# Mutational analysis of a nanobody designed against an Achromobacter ferric siderophore reductase domain protein

The target is a ferric siderophore reductase C-terminal domain-containing protein from Achromobacter.

Target sequence: MSGGERYPEAGPHYLALRCWGLLIWQPVYLSVIAAHRSAIVPDLSSMTQPVPDDGFIIGYTLDRHEPLRACLRQRMQAAAAQLRNICATFYRELTQVLRVSPRAAESMQADCVLYALLAARHDDSAAANDEARRQATEWMDLLGLQGRSGYLTWQRASLPVIAVDRQVCCHYFRRRDGDYCSTCPKLDLAERIARIDAESAVPA

Starting nanobody sequence: QVQLQESGGGLVQPGGSLRLSCAASGTIFLFMPLGWYRQAPGKERELVASIFFFFMREYAESVEGRFTISRDNVKNTLYLQMNSLKPEDTAMYYCRDIFFLSWGQGTQVTVSS

Backbone model:
């Protein structure tokens, strides 16, 4: 069984976006989380990602090296420069065999960066959410992804909530086991907020 | 530091169902990629299901259609609903933050008549 037939019912657009997301998530998470939760940024130039027959990419190898040790701004600049190179390489390779628009690829990369920033928070306070929003603006500038994603914020019963404001549908709903995700841009804003709030409510 | 504790395993007959739980404590778990792994006797540990980017769920082919991964963001808990269980699903099941490499003790699932 080849990885290209895993979800044939979802169509080629979903297949392409799934492959793209699976290729980029590890480099993005490694770079963003290291920049914000440590004093270093790893050099990912030797990184390899084994691709199993089912196409489900998890795990990587990285040669031993001296990671960059620097202040936060220098870590972000170095991490962003390397992510631009890695993601550009993966995009060129992927589009030799699958069709992914540049906008969709950029928006998913931006979404992934924003999810990594939320994962890198020390807590879920309003102050931590405000810091994530400031860092997101800088990451989008460094990566040339301005306008490709962002955050939504609101209050649920006086508690702060933050979510990624995705711009491009991932087509997950086309899978035999899928539904619209709570952040899907095909849903109007009120429906997205209602679904996110319901995920956080105490079950009846 | 995140601590993970699996529960919900047990002995079931073929065709039965179980729901595994993985309670997380410590850091915020909401946006980490999360997964369930299993290790059958004499085999290598394998990824069974993962949840990426909020709703991007992935399953090993051997469990697709039978297992469902989910999370409850309020309880900071990851679930694995296992239906139509088969003897080959017998294994120690582990949850994991896919990005960090620590393993819990696991929960045993045994499917036999």
């Amino acid at each position: 069984m080849s990885g290209g037939e895993r979800y044939p019912e979802a169509g080629p657009h979903y297949l392409a976006l799934r492959c793209w997301g699976l290729l980029i998530w590890q480099p993005v998470y490694l770079s963003v989380i290291a920049a914000h939760r440590s004093a270093i940024v790893p050099d990912l130039s030797s990184m390899t990602q084994p691709v199993p027959d089912d196409g489900f990419i998890i795990g990587y190898t990285l040669d031993r090296h001296e990671p960059l040790r620097a202040c936060l701004r220098q870590r972000m600049q170095a991490a962003a420069a390397q992510l631009r190179n890695i993601c550009a390489t993966f995009y060129r390779e992927l589009t030799q065999v699958l069709r992914v628009s540049p906008r969709a690829a950029e928006s998913m990369q931006a979404d992934c960066v924003l999810y990594a920033l939320l994962a890198a928070r020390h807590d879920d306070s309003a102050a931590a959410n405000d810091e994530a929003r400031r860092q997101a603006t800088e990451w989008m500038d460094l990566l040339g992804l301005q306008g490709r994603s962002g955050y939504l914020t609101w209050q649920r019963a006086s508690l702060p909530v933050i979510a990624v404001d995705r711009q491009v549908c991932c087509h997950y709903f086309r899978r035999r086991d899928g539904d619209y995700c709570s952040t899907c841009p095909k849903l109007d804003l009120a429906e997205r907020i209602a679904r996110i709030d319901a995920e956080s409510a105490v079950p009846a | 530091q995140v601590q993970l504790q699996e529960s919900g395993g047990g002995l079931v007959q073929p065709g039965g169902s179980l729901r595994l739980s993985c309670a997380a404590s410590g850091t915020i778990f909401l946006f980490m990629p999360l997964g369930w792994y299993r290790q059958a006797p004499g085999k290598e540990r394998e990824l069974v299901a993962s949840i990426f980017f909020f709703f991007m769920r992935e399953y090993a082919e051997s469990v697709e259609g039978r297992f469902t991964i989910s999370r409850d963001n309020v309880k900071n808990t990851l679930y694995l609903q296992m239906n139509s269980l088969k003897p080959e699903d017998t294994a120690m099941y582990y949850c994991r933050d896919i990005f960090f490499l620590s393993w819990g003790q696991g929960t045993q699932v045994t499917v036999s008549s």

The site combines a hydrophobic surface, including target L22, W25, Y29, F56 and Y115, with two charged regions. One, around target R121 and D124, lies by the binder's CDR1; the other, around target R6, R18 and R175, faces CDR2. All structures and effects on binding described here are computational predictions, not measurements.

Each variant is built on and compared with the incumbent, the best design so far. Mutations always refer to the binder.

1. P33S replaces a CDR1 proline resting on target W25 and Y29, and F54Y alters a CDR2 ring lying against target Y115. The variant is a far poorer predicted binder than the starting design. S33 keeps only W25, while Y54 retains Y115 and adds target T183 and E199. Loss of the proline's rigidity or the cost of burying a hydroxyl could be responsible.

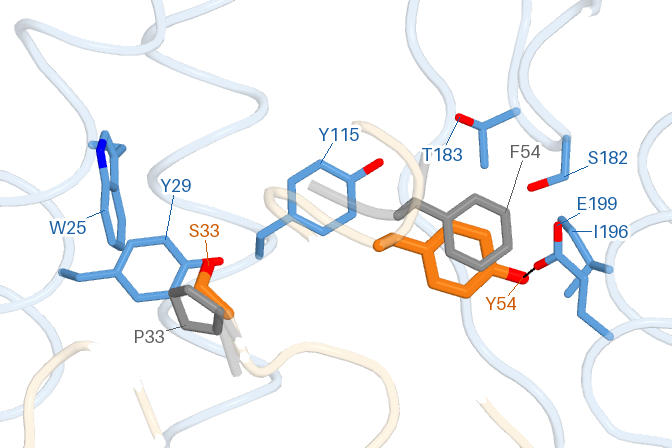
F54Y and P33S near target W25, Y29, Y115, T183 and E199, with old side chains gray, new ones orange and target residues blue. Throughout, dashed lines are the polar contacts of just the one model drawn; the text goes by what most predictions agree on, which may be fewer bonds.

2. S50T and F55Y change CDR2 residues that touch target F56 and C181, respectively, and F99Y changes a CDR3 ring set against target Y29, L30 and I33. The combination is computed to be unfavorable. T50 and Y99 preserve their contacts, and Y99 adds a hydrogen bond to the Y29 backbone, but Y55 only grazes the target. The new bond may not repay the cost of removing water from the added hydroxyls.

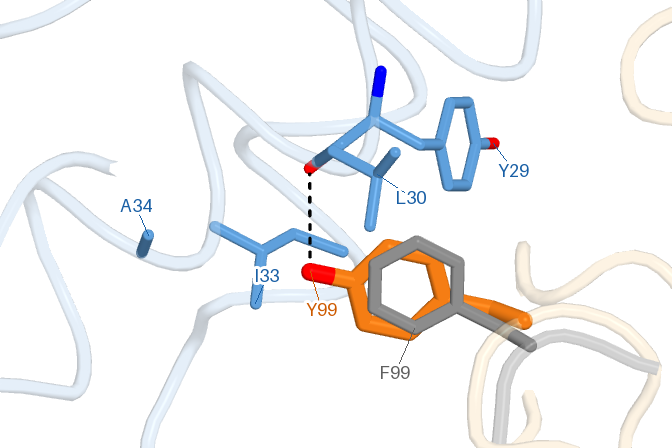
F99Y beside target Y29, L30, I33 and A34.

3. F53I removes a CDR2 ring from target Y29, C112 and Y115, while F99M removes the ring contacting target Y29, L30 and I33. Predicted binding is essentially unchanged, and the incumbent stays. I53 meets target W25, Y29 and C112, and M99 lies along target W25, Q26, Y29 and L30. Both positions appear to accept nonaromatic hydrophobic side chains.

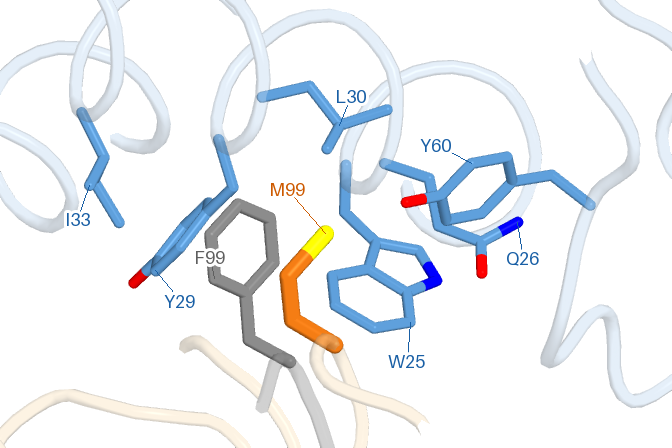
F99M among target W25, Q26, Y29, L30 and I33.

4. P33F enlarges the residue facing target W25 and Y29, and E58L removes a CDR2 carboxylate that bridges target R18 and R175 beside F56. The predicted loss is large. The variant cannot be placed on the target with confidence, so its contacts are unknown. Crowding at position 33 and the removal of the salt bridges are both plausible causes.

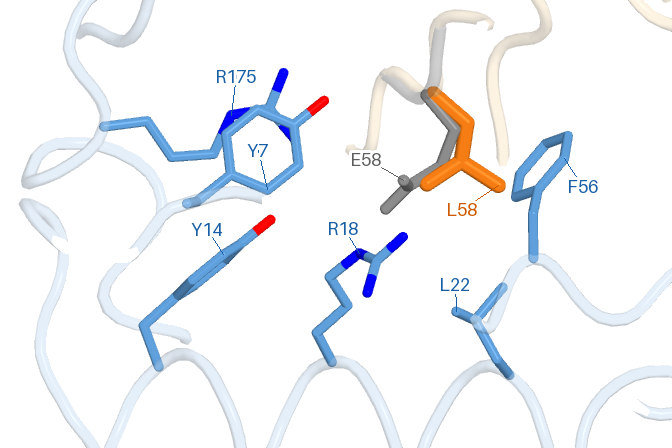
E58L, with the variant laid onto the earlier design's pose, near target R18, F56 and R175.

5. F31I is paired with S50E. In CDR1, F31 contacts target Y115, L118 and A119 and bonds through its backbone to target Y29, while S50 adjoins target F56. These mutations are expected to hurt. Both new residues keep the same partners, so the contacts do not explain the result, although a carboxylate beside a phenyl ring may be poorly solvated.

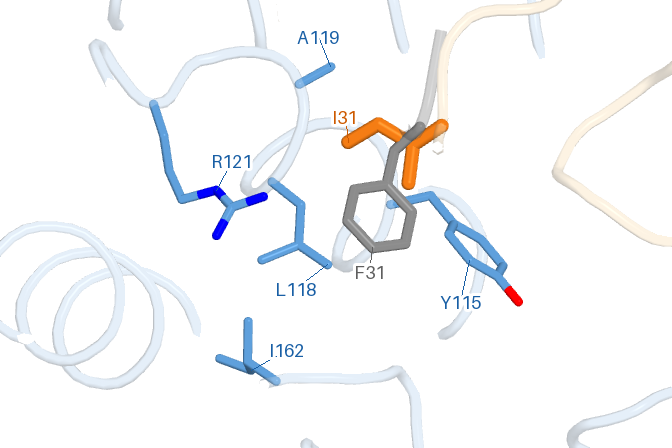
F31I beside target Y115, L118 and A119.

6. F55G, R57K and E58D all fall in CDR2, where F55 touches target C181, the R57 backbone bonds to target R175, and E58 pairs with target R18 and R175 while touching F56. The set is computed to be neutral and is not retained. G55 has no stable contact, but K57 keeps the backbone bond and D58 the salt bridges. The ring at position 55 seems dispensable in this setting.

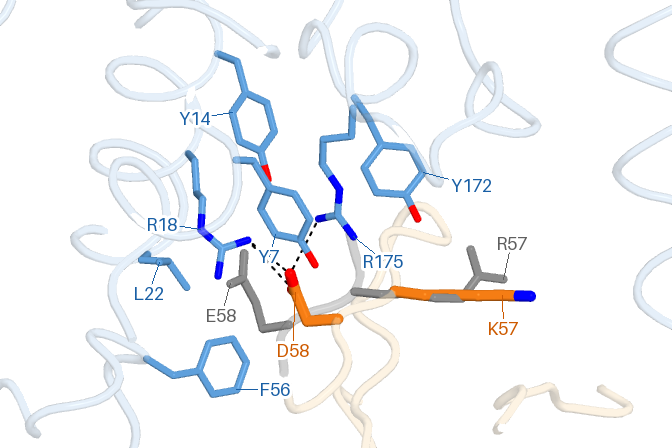
E58D and R57K near target R18, F56, Y172 and R175.

7. F31Y adds a hydroxyl to the ring on target Y115, L118 and A119, and M56N replaces a CDR2 methionine that only brushes target Y172. The result is a predicted gain, and both mutations enter the incumbent. Y31 preserves the earlier contacts, N56 settles against Y172, and binder F54 gains target G21, M108 and C112. A closer fit of CDR2 may contribute, though neither mutation is tested alone.

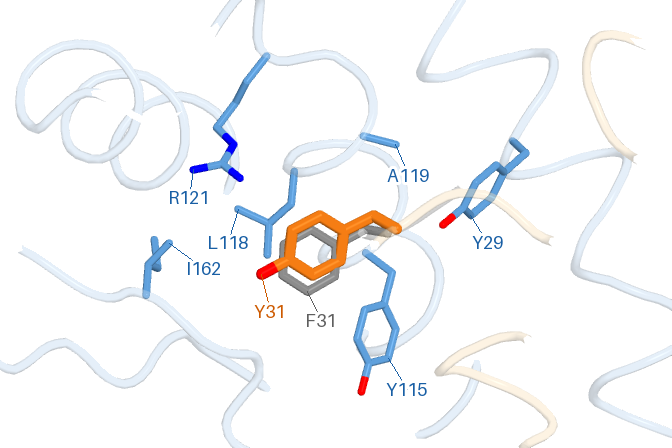
F31Y among target Y29, Y115, L118, A119 and R121.

8. I28V shortens a CDR1 residue lying against target D124, and S50H enlarges the one next to target F56. No clear change in binding is predicted, so the incumbent stands. V28 shifts to target D123 and H50 stays on F56. Exchanging one aliphatic group for another presumably offers this acidic loop little.

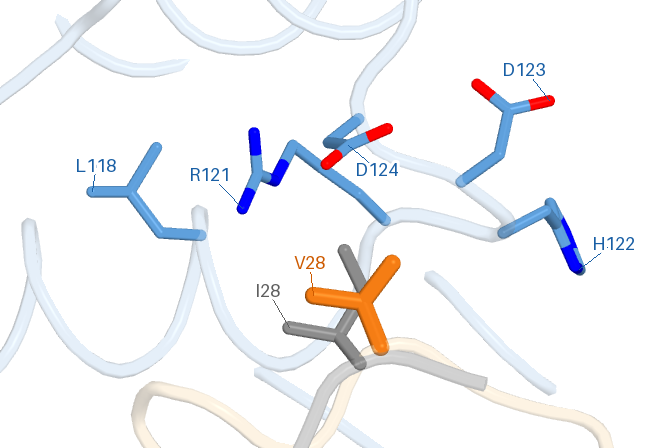
I28V beside target R121, H122, D123 and D124.

9. F55L and F99L replace a ring that now lies on target G21, L22 and W25 and another on target Y29, L30 and I33. The variant is predicted to bind about as well as the incumbent, which is kept. L55 holds the same partners, and L99 trades I33 for W25. Leucine apparently supplies enough nonpolar surface at both sites.

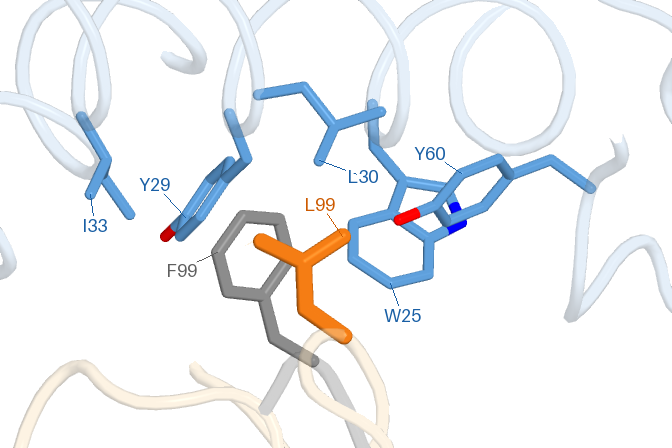
F99L among target W25, Y29, L30 and I33.

10. I28R, F54L and E58D are made together. I28 abuts target D124; F54 contacts target G21, I24, W25, M108, C112 and Y115; and E58 engages target Y7, R18, F56 and R175. This variant is a better predicted binder and becomes the incumbent. R28 forms a salt bridge with D124, L54 keeps most of the ring's partners, and D58 still bridges both arginines. The new charge pair is an attractive explanation, since E58D is also part of the neutral variant 6, but the leucine may contribute too.

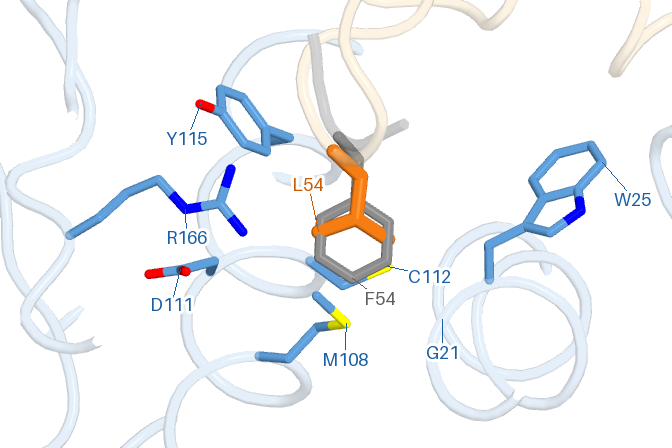
F54L among target G21, W25, M108, C112 and Y115.

11. Y31L, F55H and F99M replace rings that contact, in turn, target L118 and A119; target G21, L22 and F56; and target W25, Y29, L30 and I33. A predicted loss follows. The binder shifts on the target, with L31 touching Y115 and L118, H55 moving to C181, and M99 exchanging I33 for Q26. Because variant 3 tolerates F99M, the lost ring at 31 or the more polar residue at 55 is the likelier cause.

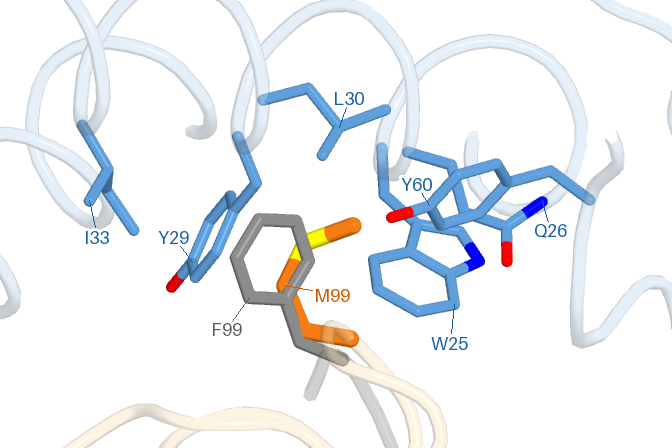
F99M with target W25, Q26, Y29, L30 and I33.

12. F55Y modifies the ring on target G21, L22 and F56, and Y59Q replaces a CDR2 residue whose backbone bonds to target R6. The computed effect is negligible, and neither is carried forward. Y55 keeps only L22, whereas Q59 retains the backbone bond and adds a hydrogen bond to target D177. The polar gain may offset the reduced packing.

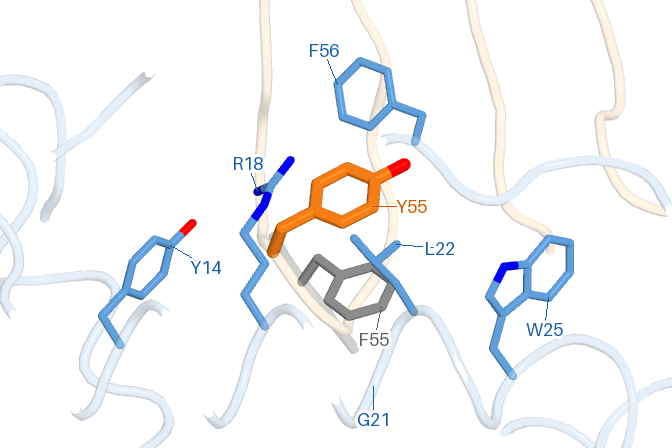
F55Y near target G21, L22, W25 and F56.

13. D58R reverses the charge paired with target R18 and R175, and Y59R changes the residue bonded through its backbone to target R6. The pair is computed to be unfavorable. R58 and R59 form salt bridges with target D54 and D177, respectively, but R58 also sits close to target R6 and R18. Repulsion and the loss of the original bridges probably outweigh the new pairs.

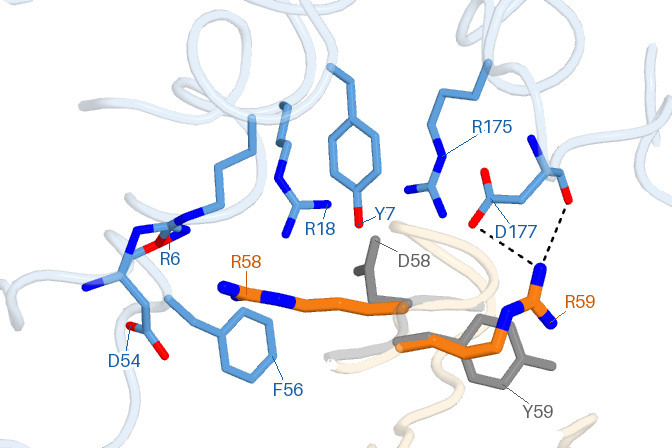
D58R and Y59R among target R6, R18, D54, R175 and D177.

14. R28Q removes the charge paired with target D124, Y31K replaces the ring on target L118 and A119, and I98V trims a CDR3 residue touching target W25, F56 and I58. Together they are expected to hurt. Q28 hydrogen-bonds to D124, K31 takes over the salt bridge, and V98 loses F56. K31 also approaches target R121 and lacks the backbone bond to target Y29, which suggests that position 31 is a costly place for the positive charge.

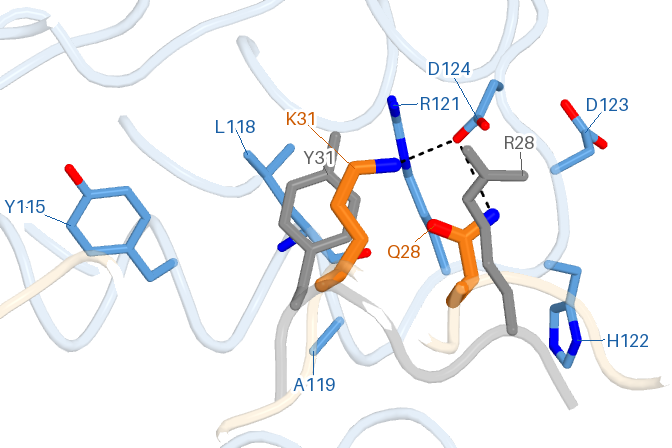
Y31K and R28Q near target L118, A119, R121 and D124.

15. R28D and Y31E put acids in place of the arginine bridging target D124 and the tyrosine lying on target L118 and A119. The variant is a poorer predicted binder. D28 pairs with target R37, and E31 with target R121 while keeping the tyrosine's partners. These salt bridges seem not to compensate for giving up the D124 pair and the aromatic ring.

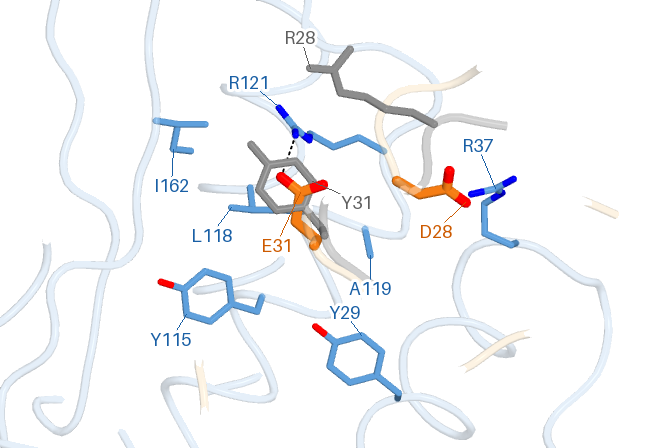
Y31E and R28D near target R37, L118, A119 and R121.

16. L54I reshapes the side chain contacting target G21, M108, C112 and Y115, and I98G deletes the one on target W25, F56 and I58. The combination is computed to be favorable, and both mutations join the incumbent. I54 now lies against target G21, L22 and W25, G98 scarcely reaches the target, and binder Y31 gains contact with target Y115 and a hydrogen bond to target R121. Less bulk in CDR3 may let the other loops seat better, although the two mutations cannot be separated.

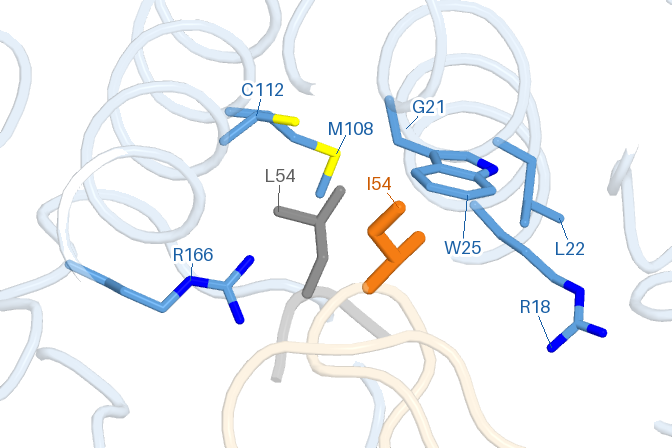
L54I among target G21, L22, W25, M108 and C112.

17. R28N replaces the arginine that bridges target D124 near A119 and R121, and I54A truncates the residue on target G21, L22 and W25. The outcome is a predicted loss. N28 hydrogen-bonds to target L118 and R121, but A54 makes no lasting contact and binder Y31 loses its bond to R121. The new hydrogen bonds probably cannot replace both a salt bridge and hydrophobic packing.

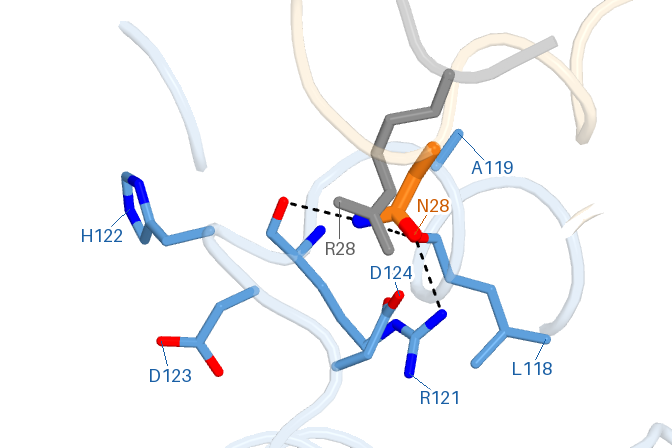
R28N beside target L118, A119, R121 and D124.

The best design is variant 16, which carries I28R, F31Y, F54I, M56N, E58D and I98G relative to the start. It is a far better predicted binder than the starting nanobody, and its interface is modelled with confidence.

Final sequence: QVQLQESGGGLVQPGGSLRLSCAASGTRFLYMPLGWYRQAPGKERELVASIFFIFNRDYAESVEGRFTISRDNVKNTLYLQMNSLKPEDTAMYYCRDGFFLSWGQGTQVTVSS

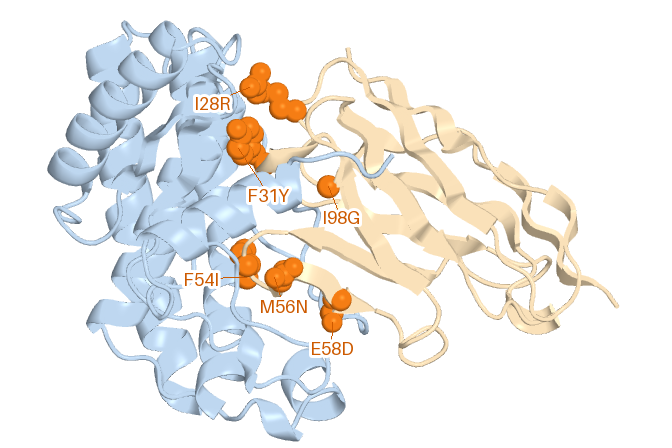
The final complex, with the target pale blue, the binder pale orange and the side chains that differ from the start as orange spheres.

The predictions favor a hydrophobic center flanked by matched charges, although every variant combines mutations and preferences at single positions remain inferences. Binder P33, F52, F53, I54, F55 and F99 cover the target surface around L22, W25, Y29, F56 and Y115. Position 54 does best with leucine or isoleucine, while 53 and 99 tolerate other sizable nonpolar residues. Position 55 is fairly permissive, and 98 needs no side chain.

At the margins, the favored binder has arginine at 28 for target D124, tyrosine at 31 along target L118 and A119, asparagine at 56 against target Y172, and an acid at 58 between target R18 and R175. The predictions argue against replacing P33, removing the ring at 31, giving up the arginine at 28, or neutralizing or reversing the charge at 58, even when the replacement forms new polar contacts of its own.